Reading the interface of a minibinder against a head decoration protein

The starting design is a 65-residue, three-helix minibinder modelled against a head decoration protein from Pseudomonadota.

Target sequence: MNEQTEKNRTGDFLLSEGNGSYSRENIIVASGQNLEAGTVLGTITASGEAVGLDLAADDGSEVATGILWANTNATDADTAAVAIARAAEVKADALIWPAGVTVPQKTAAIAQLAELGVVLR

Starting binder: SEEERIAALTRILTERLREAGAKSEVEANRFLHTEMREIMPGESTKVLREVFARVRREWRREQAQ

All structures and outcomes here are computed rather than measured, with binding judged from predicted complexes.

The binder's Ser24, in a loop, and Val26 and Glu27, early in helix 2, face a target helix bearing Gln112 and Glu115. The remaining contacts fall on target loops. Binder Met36, Leu48 and Phe52 gather around target Ala46, while binder Glu25, Asn29, Arg56 and Arg60 meet the acidic stretch from target Asp58 to Val63. Each candidate is made from the best design so far, called the parent.

1. Problem: Binder Glu25, in helix 2, rests against target Val63. Is the Glu25→Trp candidate predicted to outperform the parent at binding? Solution: No, it underperforms by a wide margin and is dropped. The model cannot place it reliably on the target, so there are no contacts to interpret. The large indole may not fit here.

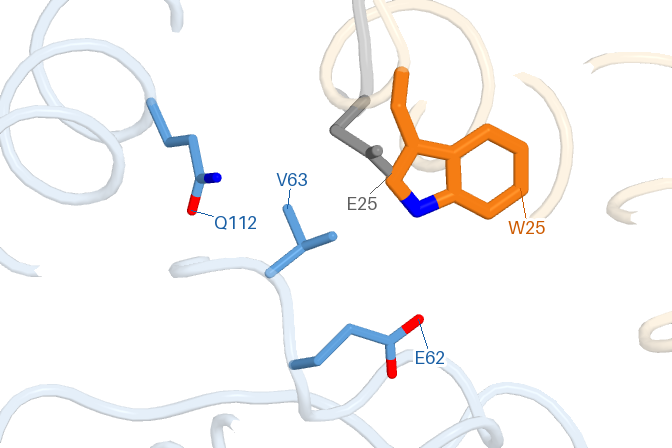
Binder Glu25→Trp is shown with the old side chain in gray, the new one in orange, and target Glu62, Val63 and Gln112 in blue. These views use one predicted model apiece and draw its polar contacts as dashes; the text goes by what most predictions agree on, which may be fewer bonds.

2. Problem: If we introduce Glu25→Phe at the same site beside target Val63, should we expect the binder to improve? Solution: No, expect a steep decline, so the parent stays. The binding arrangement is again uncertain. Even this smaller ring may be too bulky, or the glutamate's polar character may matter.

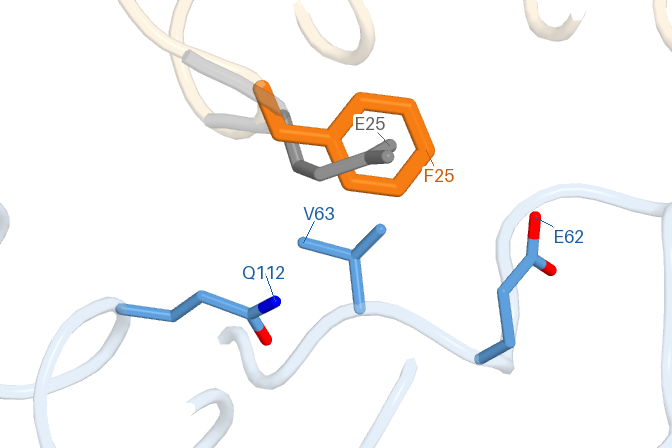
Binder Glu25→Phe is shown with target Glu62, Val63 and Gln112.

3. Problem: Would Glu25→Tyr, which offers target Val63 a ring bearing a hydroxyl, help or hurt the predicted interaction? Solution: It hurts badly, and Glu25 stays. The tyrosine lies against target Glu62 and Val63 and hydrogen-bonds to Glu62, but binder Arg56 loses its bond to the backbone of target Asp58. Taken together, these candidates suggest that aromatic bulk suits this position poorly, even when it makes contacts.

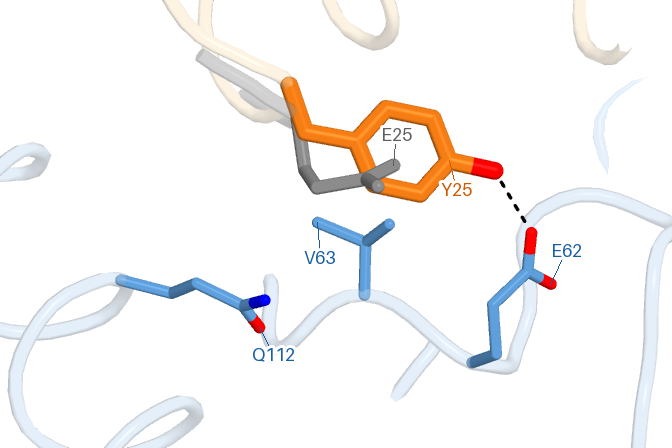
Binder Glu25→Tyr is shown with target Glu62, Val63 and Gln112.

4. Problem: Binder Leu32, in helix 2, only grazes target Thr45. Is complex formation predicted to be favoured or disfavoured by Leu32→Gln? Solution: Disfavoured, so leucine remains. The glutamine makes the same faint contact, while binder Arg56 loses its bond to the target's Asp58 backbone and its salt bridge with Glu62. A polar residue here may shift how the helices sit.

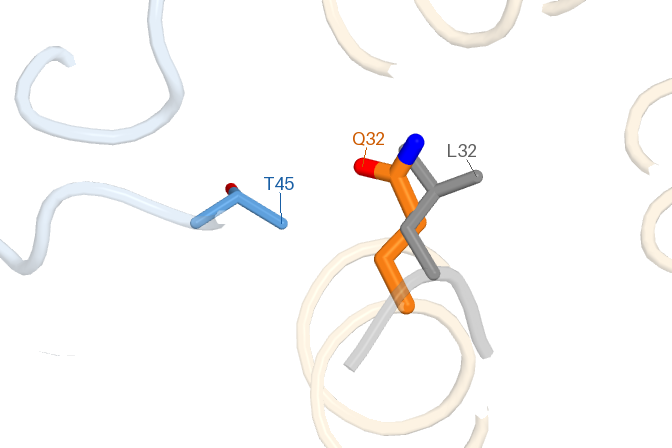
Binder Leu32→Gln is shown with target Thr45.

5. Problem: Binder Arg57, in helix 3, brushes target Asp58. Up, down or flat: how does Arg57→Lys affect predicted binding? Solution: Flat, and the parent is retained. The lysine keeps the positive charge but has no consistent partner on the target. The original contact is probably too marginal to be missed.

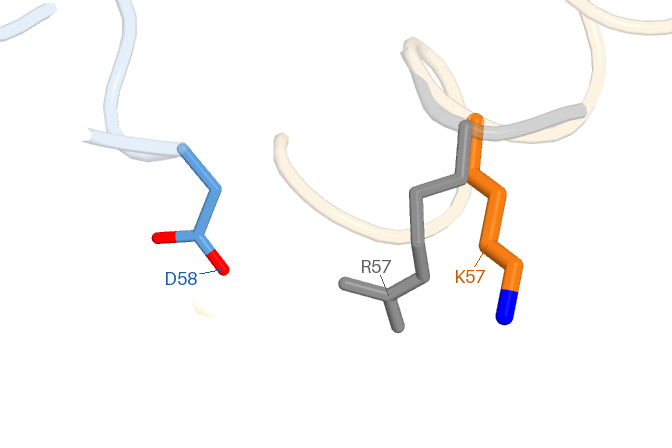
Binder Arg57→Lys is shown with target Asp58.

6. Problem: Binder Glu25 touches target Val63, and its neighbour Val26 nestles against target Gln112 and Glu115. Rank Glu25→Leu with Val26→Asn against the parent: which is predicted to bind more strongly? Solution: The parent, by far, so neither change is kept. The candidate has no dependable placement. Rearranging polar and nonpolar side chains may spoil the fit, but the two effects cannot be separated.

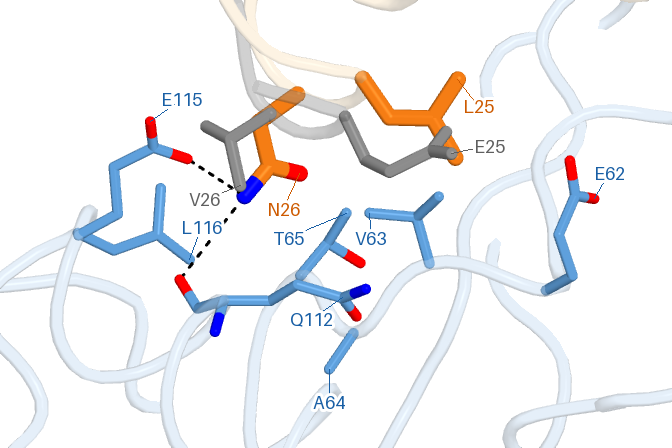
Binder Glu25→Leu and Val26→Asn are shown with target residues including Val63, Gln112 and Glu115.

7. Problem: The binder's own Thr45, in helix 3, makes slight contact with target Ala46. Is the Thr45→Leu candidate predicted to outperform the parent? Solution: Yes, and it becomes the new parent. The leucine settles against target Ala46, although binder Arg56 loses its bond to the target's Asp58 backbone. A longer, nonpolar side chain probably covers the alanine's methyl group better.

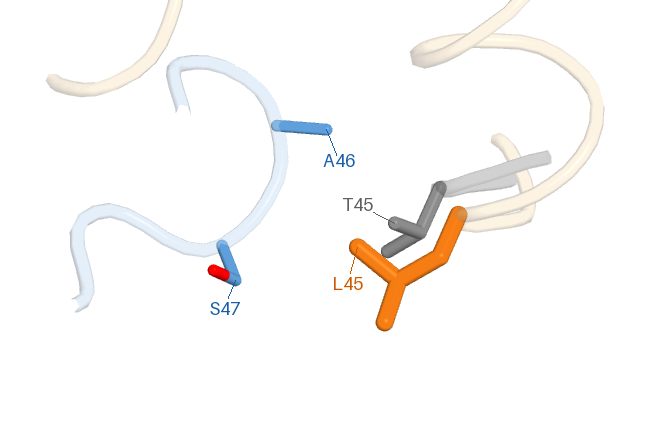
Binder Thr45→Leu is shown with target Ala46 and Ser47.

8. Problem: Binder Arg60, in helix 3, forms a salt bridge with target Glu62. Should we expect Arg60→His to improve the binder? Solution: No, expect a decline, so arginine stays. The histidine holds no lasting contact with the target. Being shorter and mostly uncharged at neutral pH, it is probably unable to replace the ion pair.

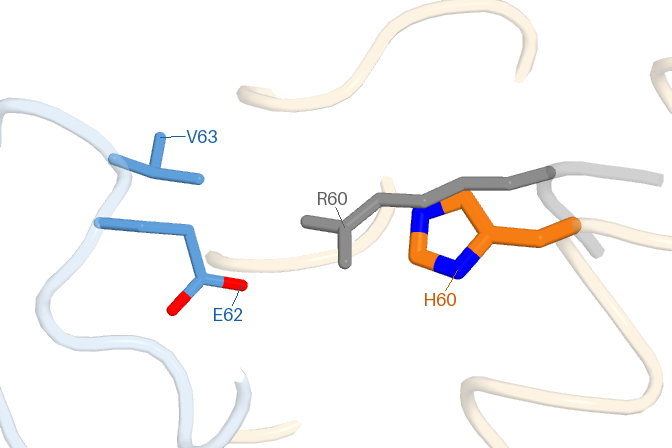
Binder Arg60→His is shown with target Glu62 and Val63.

9. Problem: The binder's loop residue Ser24 hydrogen-bonds to target Glu115, and binder Val26 sits against target Gln112, Glu115 and Leu116. Would Ser24→Tyr with Val26→Ile help or hurt the modelled interaction? Solution: The pair hurts greatly and is discarded. No trustworthy arrangement of the complex emerges. Both changes add bulk beside the target helix, so crowding is plausible, though neither can be blamed alone.

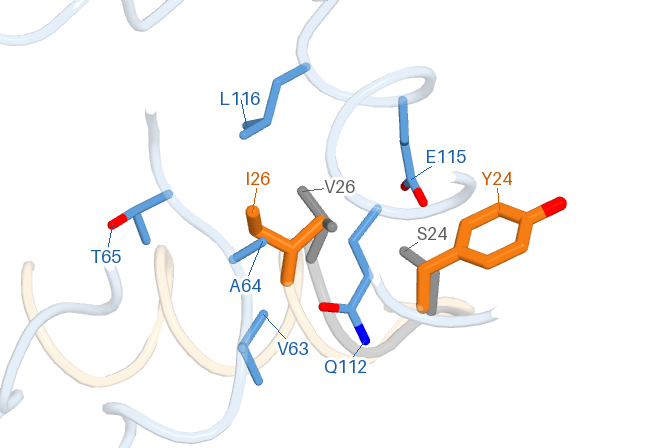
Binder Ser24→Tyr and Val26→Ile are laid onto the parent's pose, with target residues including Gln112, Glu115 and Leu116.

10. Problem: Binder His33, in helix 2, skims target Thr43, Thr45 and Gly48. Does the prediction favour or disfavour complex formation with His33→Gly? Solution: It favours it, and Gly33 is carried forward. The glycine keeps only a faint contact with target Thr45. Binder Phe52 trades target Ala46 for Asp59 and Gly60, while binder Asn29 leaves target Val63, binder Arg56 loses its bond to target Thr45, and binder Glu25 nears the like-charged target Glu62. Removing the ring may let the binder settle differently, although these mixed shifts do not fully explain the gain.

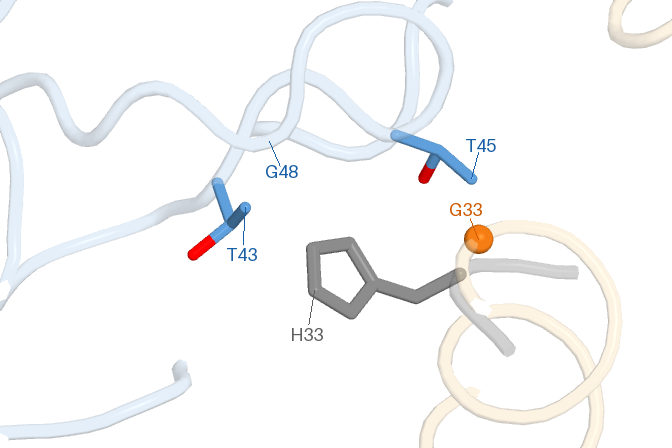
Binder His33→Gly is shown with target Thr43, Thr45 and Gly48.

11. Problem: Binder Phe52, in helix 3, now spans target Thr45, Asp59 and Gly60. Does Phe52→Ala send predicted binding up or down, or leave it flat? Solution: Down, so phenylalanine stays. The alanine reaches only target Thr45. Binder Asn29 gains a hydrogen bond to the target's Gly60 backbone, and binder Arg56 bonds to the target's Thr45 and Asp59 backbone. These apparently cannot replace a ring that bridges two loops.

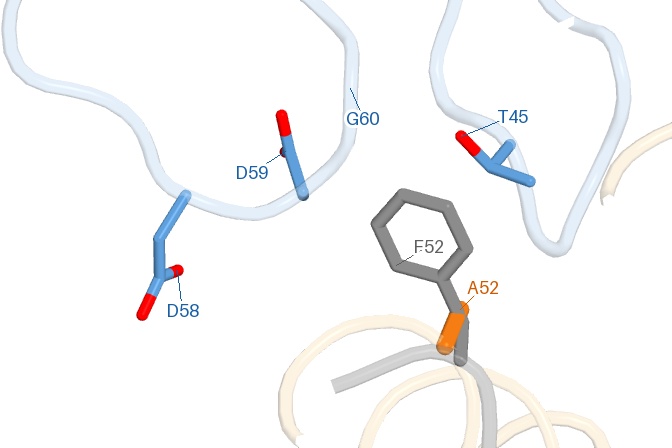
Binder Phe52→Ala is shown with target Thr45, Asp58, Asp59 and Gly60.

12. Problem: Binder Glu27, in helix 2, lies near target Glu115, which is also negative. Which is expected to bind more strongly, the Glu27→Ala candidate or the parent? Solution: Neither; they look equivalent, and Glu27 remains. Alanine removes the like-charge pairing and only just reaches Glu115. The repulsion may be weak to begin with, perhaps because water screens it.

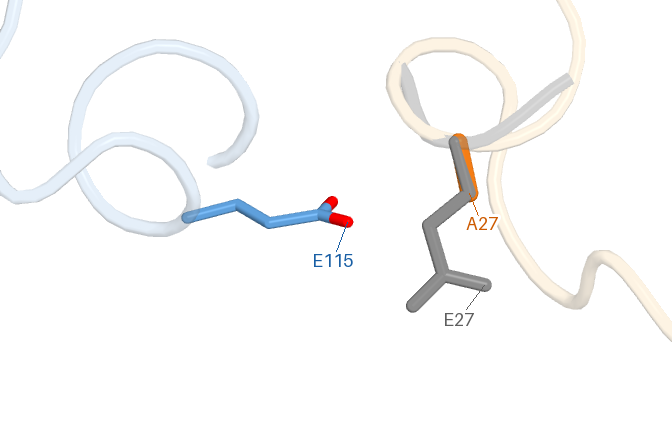
Binder Glu27→Ala is shown with target Glu115.

13. Problem: Binder Asn29, in helix 2, now makes only glancing contact with target Thr45, Gly60 and Val63. Does Asn29→Trp outperform the parent in predicted binding? Solution: No, they perform alike, and the change is not adopted. The tryptophan covers target Gly60 and Val63 and hydrogen-bonds to Glu62. Binder Arg49 gains a salt bridge with target Asp59, binder Arg56 moves its backbone bond from target Asp58 to Ala57, and binder Arg60 loses its bridge to target Glu62. Gains and losses seem to cancel.

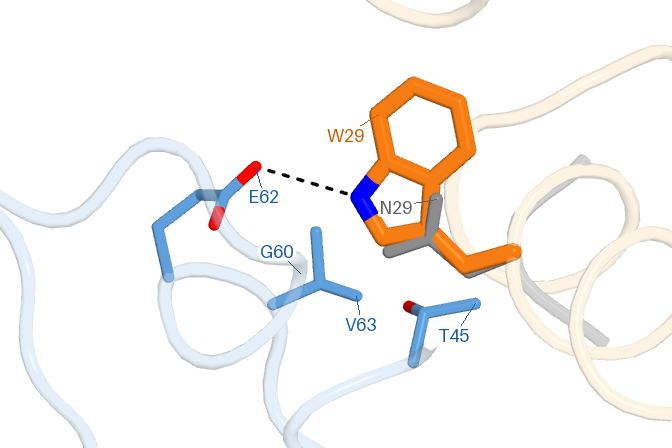
Binder Asn29→Trp is shown with target Thr45, Gly60, Glu62 and Val63.

14. Problem: Binder Ser24 hydrogen-bonds to target Glu115, while binder Ala53, in helix 3, has no regular target partner. If we introduce Ser24→Thr and Ala53→Lys, should we expect improvement? Solution: Yes, improvement is expected, and both changes enter the parent. Threonine preserves the hydrogen bond and adds close contact with Glu115, while lysine lies against target Asp58. The extra methyl group, the positive charge beside an acidic loop, or both could be responsible.

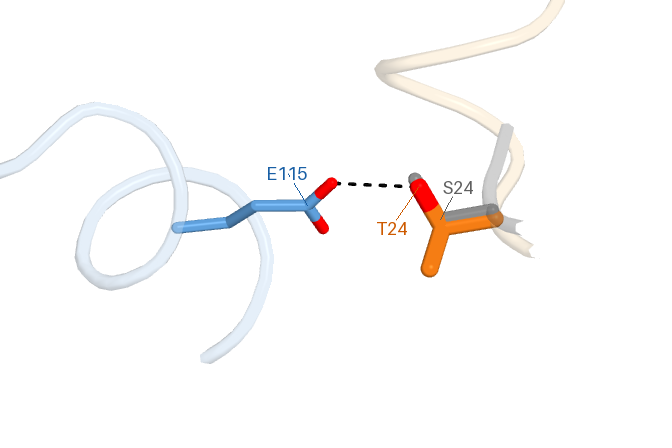
Binder Ser24→Thr is shown with target Glu115.

15. Problem: Binder Lys53 leans on target Asp58. Would Lys53→Arg help or hurt the computed interaction? Solution: Neither, really, so lysine stays. Arginine keeps the contact and adds a salt bridge with Asp58. The bridge may only repay the cost of shedding water and ordering a flexible side chain.

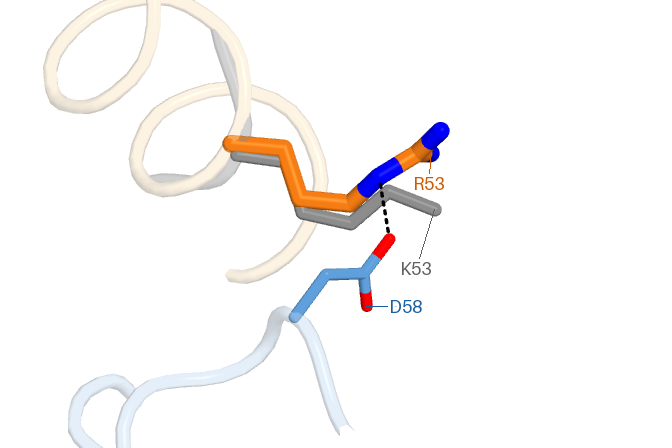
Binder Lys53→Arg is shown with target Asp58.

16. Problem: Binder Glu4, in helix 1, makes no sustained target contact, while binder Phe52 covers target Thr45, Asp59 and Gly60. Is modelled complex formation favoured or disfavoured by Glu4→Ala with Phe52→Ala? Solution: Disfavoured, and neither is kept. Ala4 remains off the interface, and Ala52 retains only target Thr45. The hydrogen bonds gained in candidate 11 reappear, but binder Met36 loses target Ala46. Since Phe52→Ala alone also fares worse, the missing ring is the likely cause.

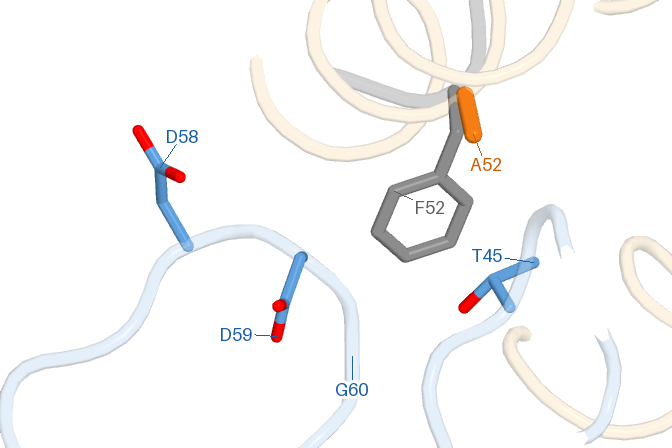
Binder Phe52→Ala is shown among target Thr45, Asp58, Asp59 and Gly60.

17. Problem: Binder Val26 fits against target Gln112, Glu115 and Leu116. Up, down or flat: what does Val26→Arg do to predicted binding? Solution: Sharply down, so valine stays. Arginine forms a salt bridge with Glu115 and touches Leu116, but no longer rests on Gln112. Binder Leu45 also loses target Ala46 and Ser47, while binder Leu48 picks up Ala46. The long side chain may tilt the binder, at a cost the ion pair cannot cover.

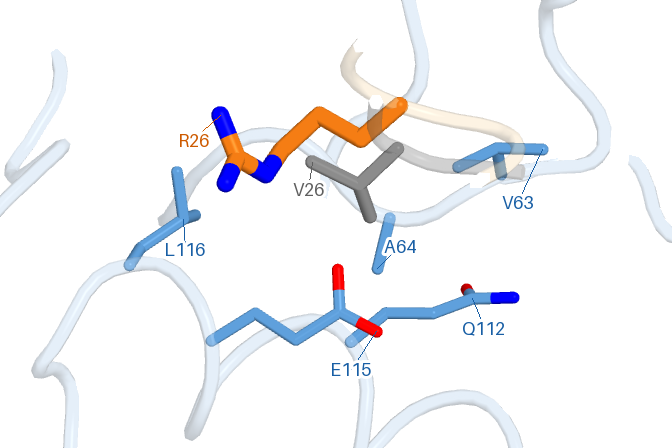
Binder Val26→Arg is shown with target residues including Gln112, Glu115 and Leu116.

18. Problem: In binder helix 3, Leu48 lightly contacts target Ala46, and Arg60 pairs with target Glu62. Rank Leu48→Arg with Arg60→Lys against the parent: which has stronger predicted binding? Solution: The parent does, and it is retained. Arg48 hydrogen-bonds to the target's Ala46 backbone, but Lys60 keeps no stable hold on the target. The lost salt bridge echoes Arg60→His and may explain the decline, though Arg48 could contribute.

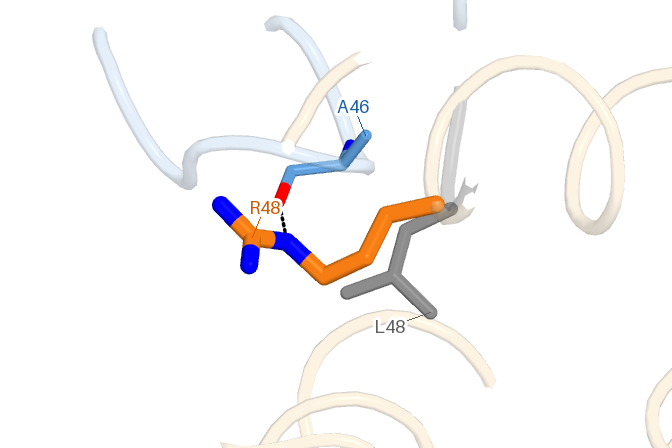
Binder Leu48→Arg is shown with target Ala46.

19. Problem: Binder Thr24 both touches and hydrogen-bonds to target Glu115. Is the Thr24→Lys candidate predicted to outperform the parent? Solution: No, it underperforms, and threonine stays. Lysine remains against Glu115 and exchanges the hydrogen bond for a salt bridge. Binder Arg37 gains a bond to the target's Thr45 backbone, and binder Leu48 replaces Leu45 on target Ala46, but binder Val26 loses target Gln112 and Glu115. A longer residue here probably disturbs the valine's fit.

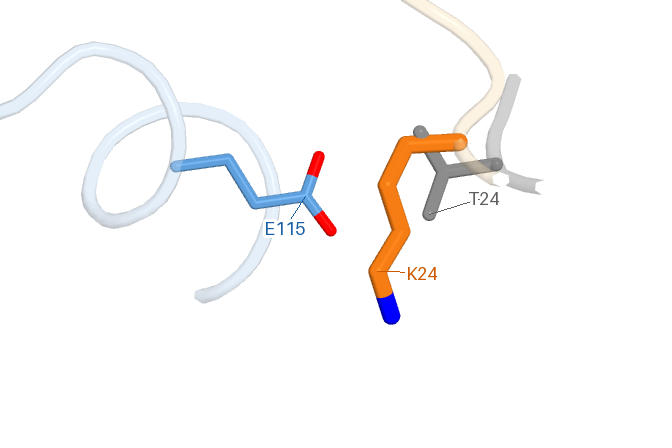
Binder Thr24→Lys is shown with target Glu115.

The best design overall is candidate 14, which carries Ser24→Thr, His33→Gly, Thr45→Leu and Ala53→Lys. Its predicted binding is far better than that of the starting design, and its interface is modelled with confidence.

Final binder: SEEERIAALTRILTERLREAGAKTEVEANRFLGTEMREIMPGESLKVLREVFKRVRREWRREQAQ

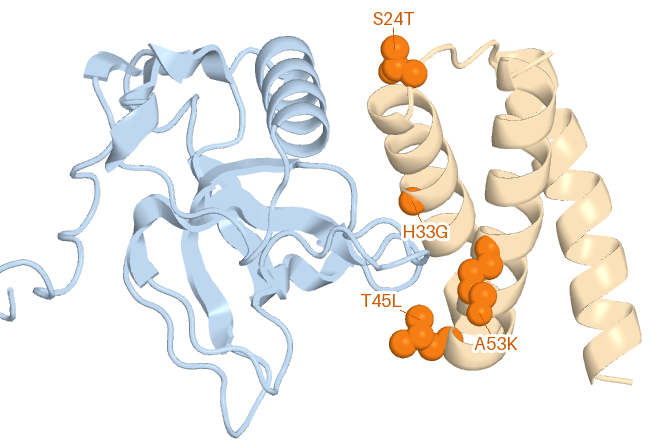
The whole final complex is shown with the target in pale blue, the binder in pale orange, and side chains that differ from the start as orange spheres.

At the target helix, the predictions favour compact binder residues: a small hydroxyl side chain at position 24 to bond with target Glu115, and valine at 26 against target Gln112, Glu115 and Leu116. Beside target Val63, they prefer binder Glu25 to every replacement tried, despite the like charge of target Glu62 nearby.

At the target loops, they favour leucine at binder position 45, joining Met36 on target Ala46, along with glycine at 33 and a phenylalanine ring at 52 to span target Thr45, Asp59 and Gly60. The acidic loop appears to suit long, positive side chains, with binder Arg56 and Arg60 pairing with target Glu62, and lysine or arginine serving equally at 53 beside target Asp58.

The predictions argue against aromatic rings at binder position 25, long positive side chains at 24 or 26, glutamine at 32, and shortening Phe52 or Arg60. They give little reason to add a salt bridge or hydrogen bond where it costs packing that is already in place.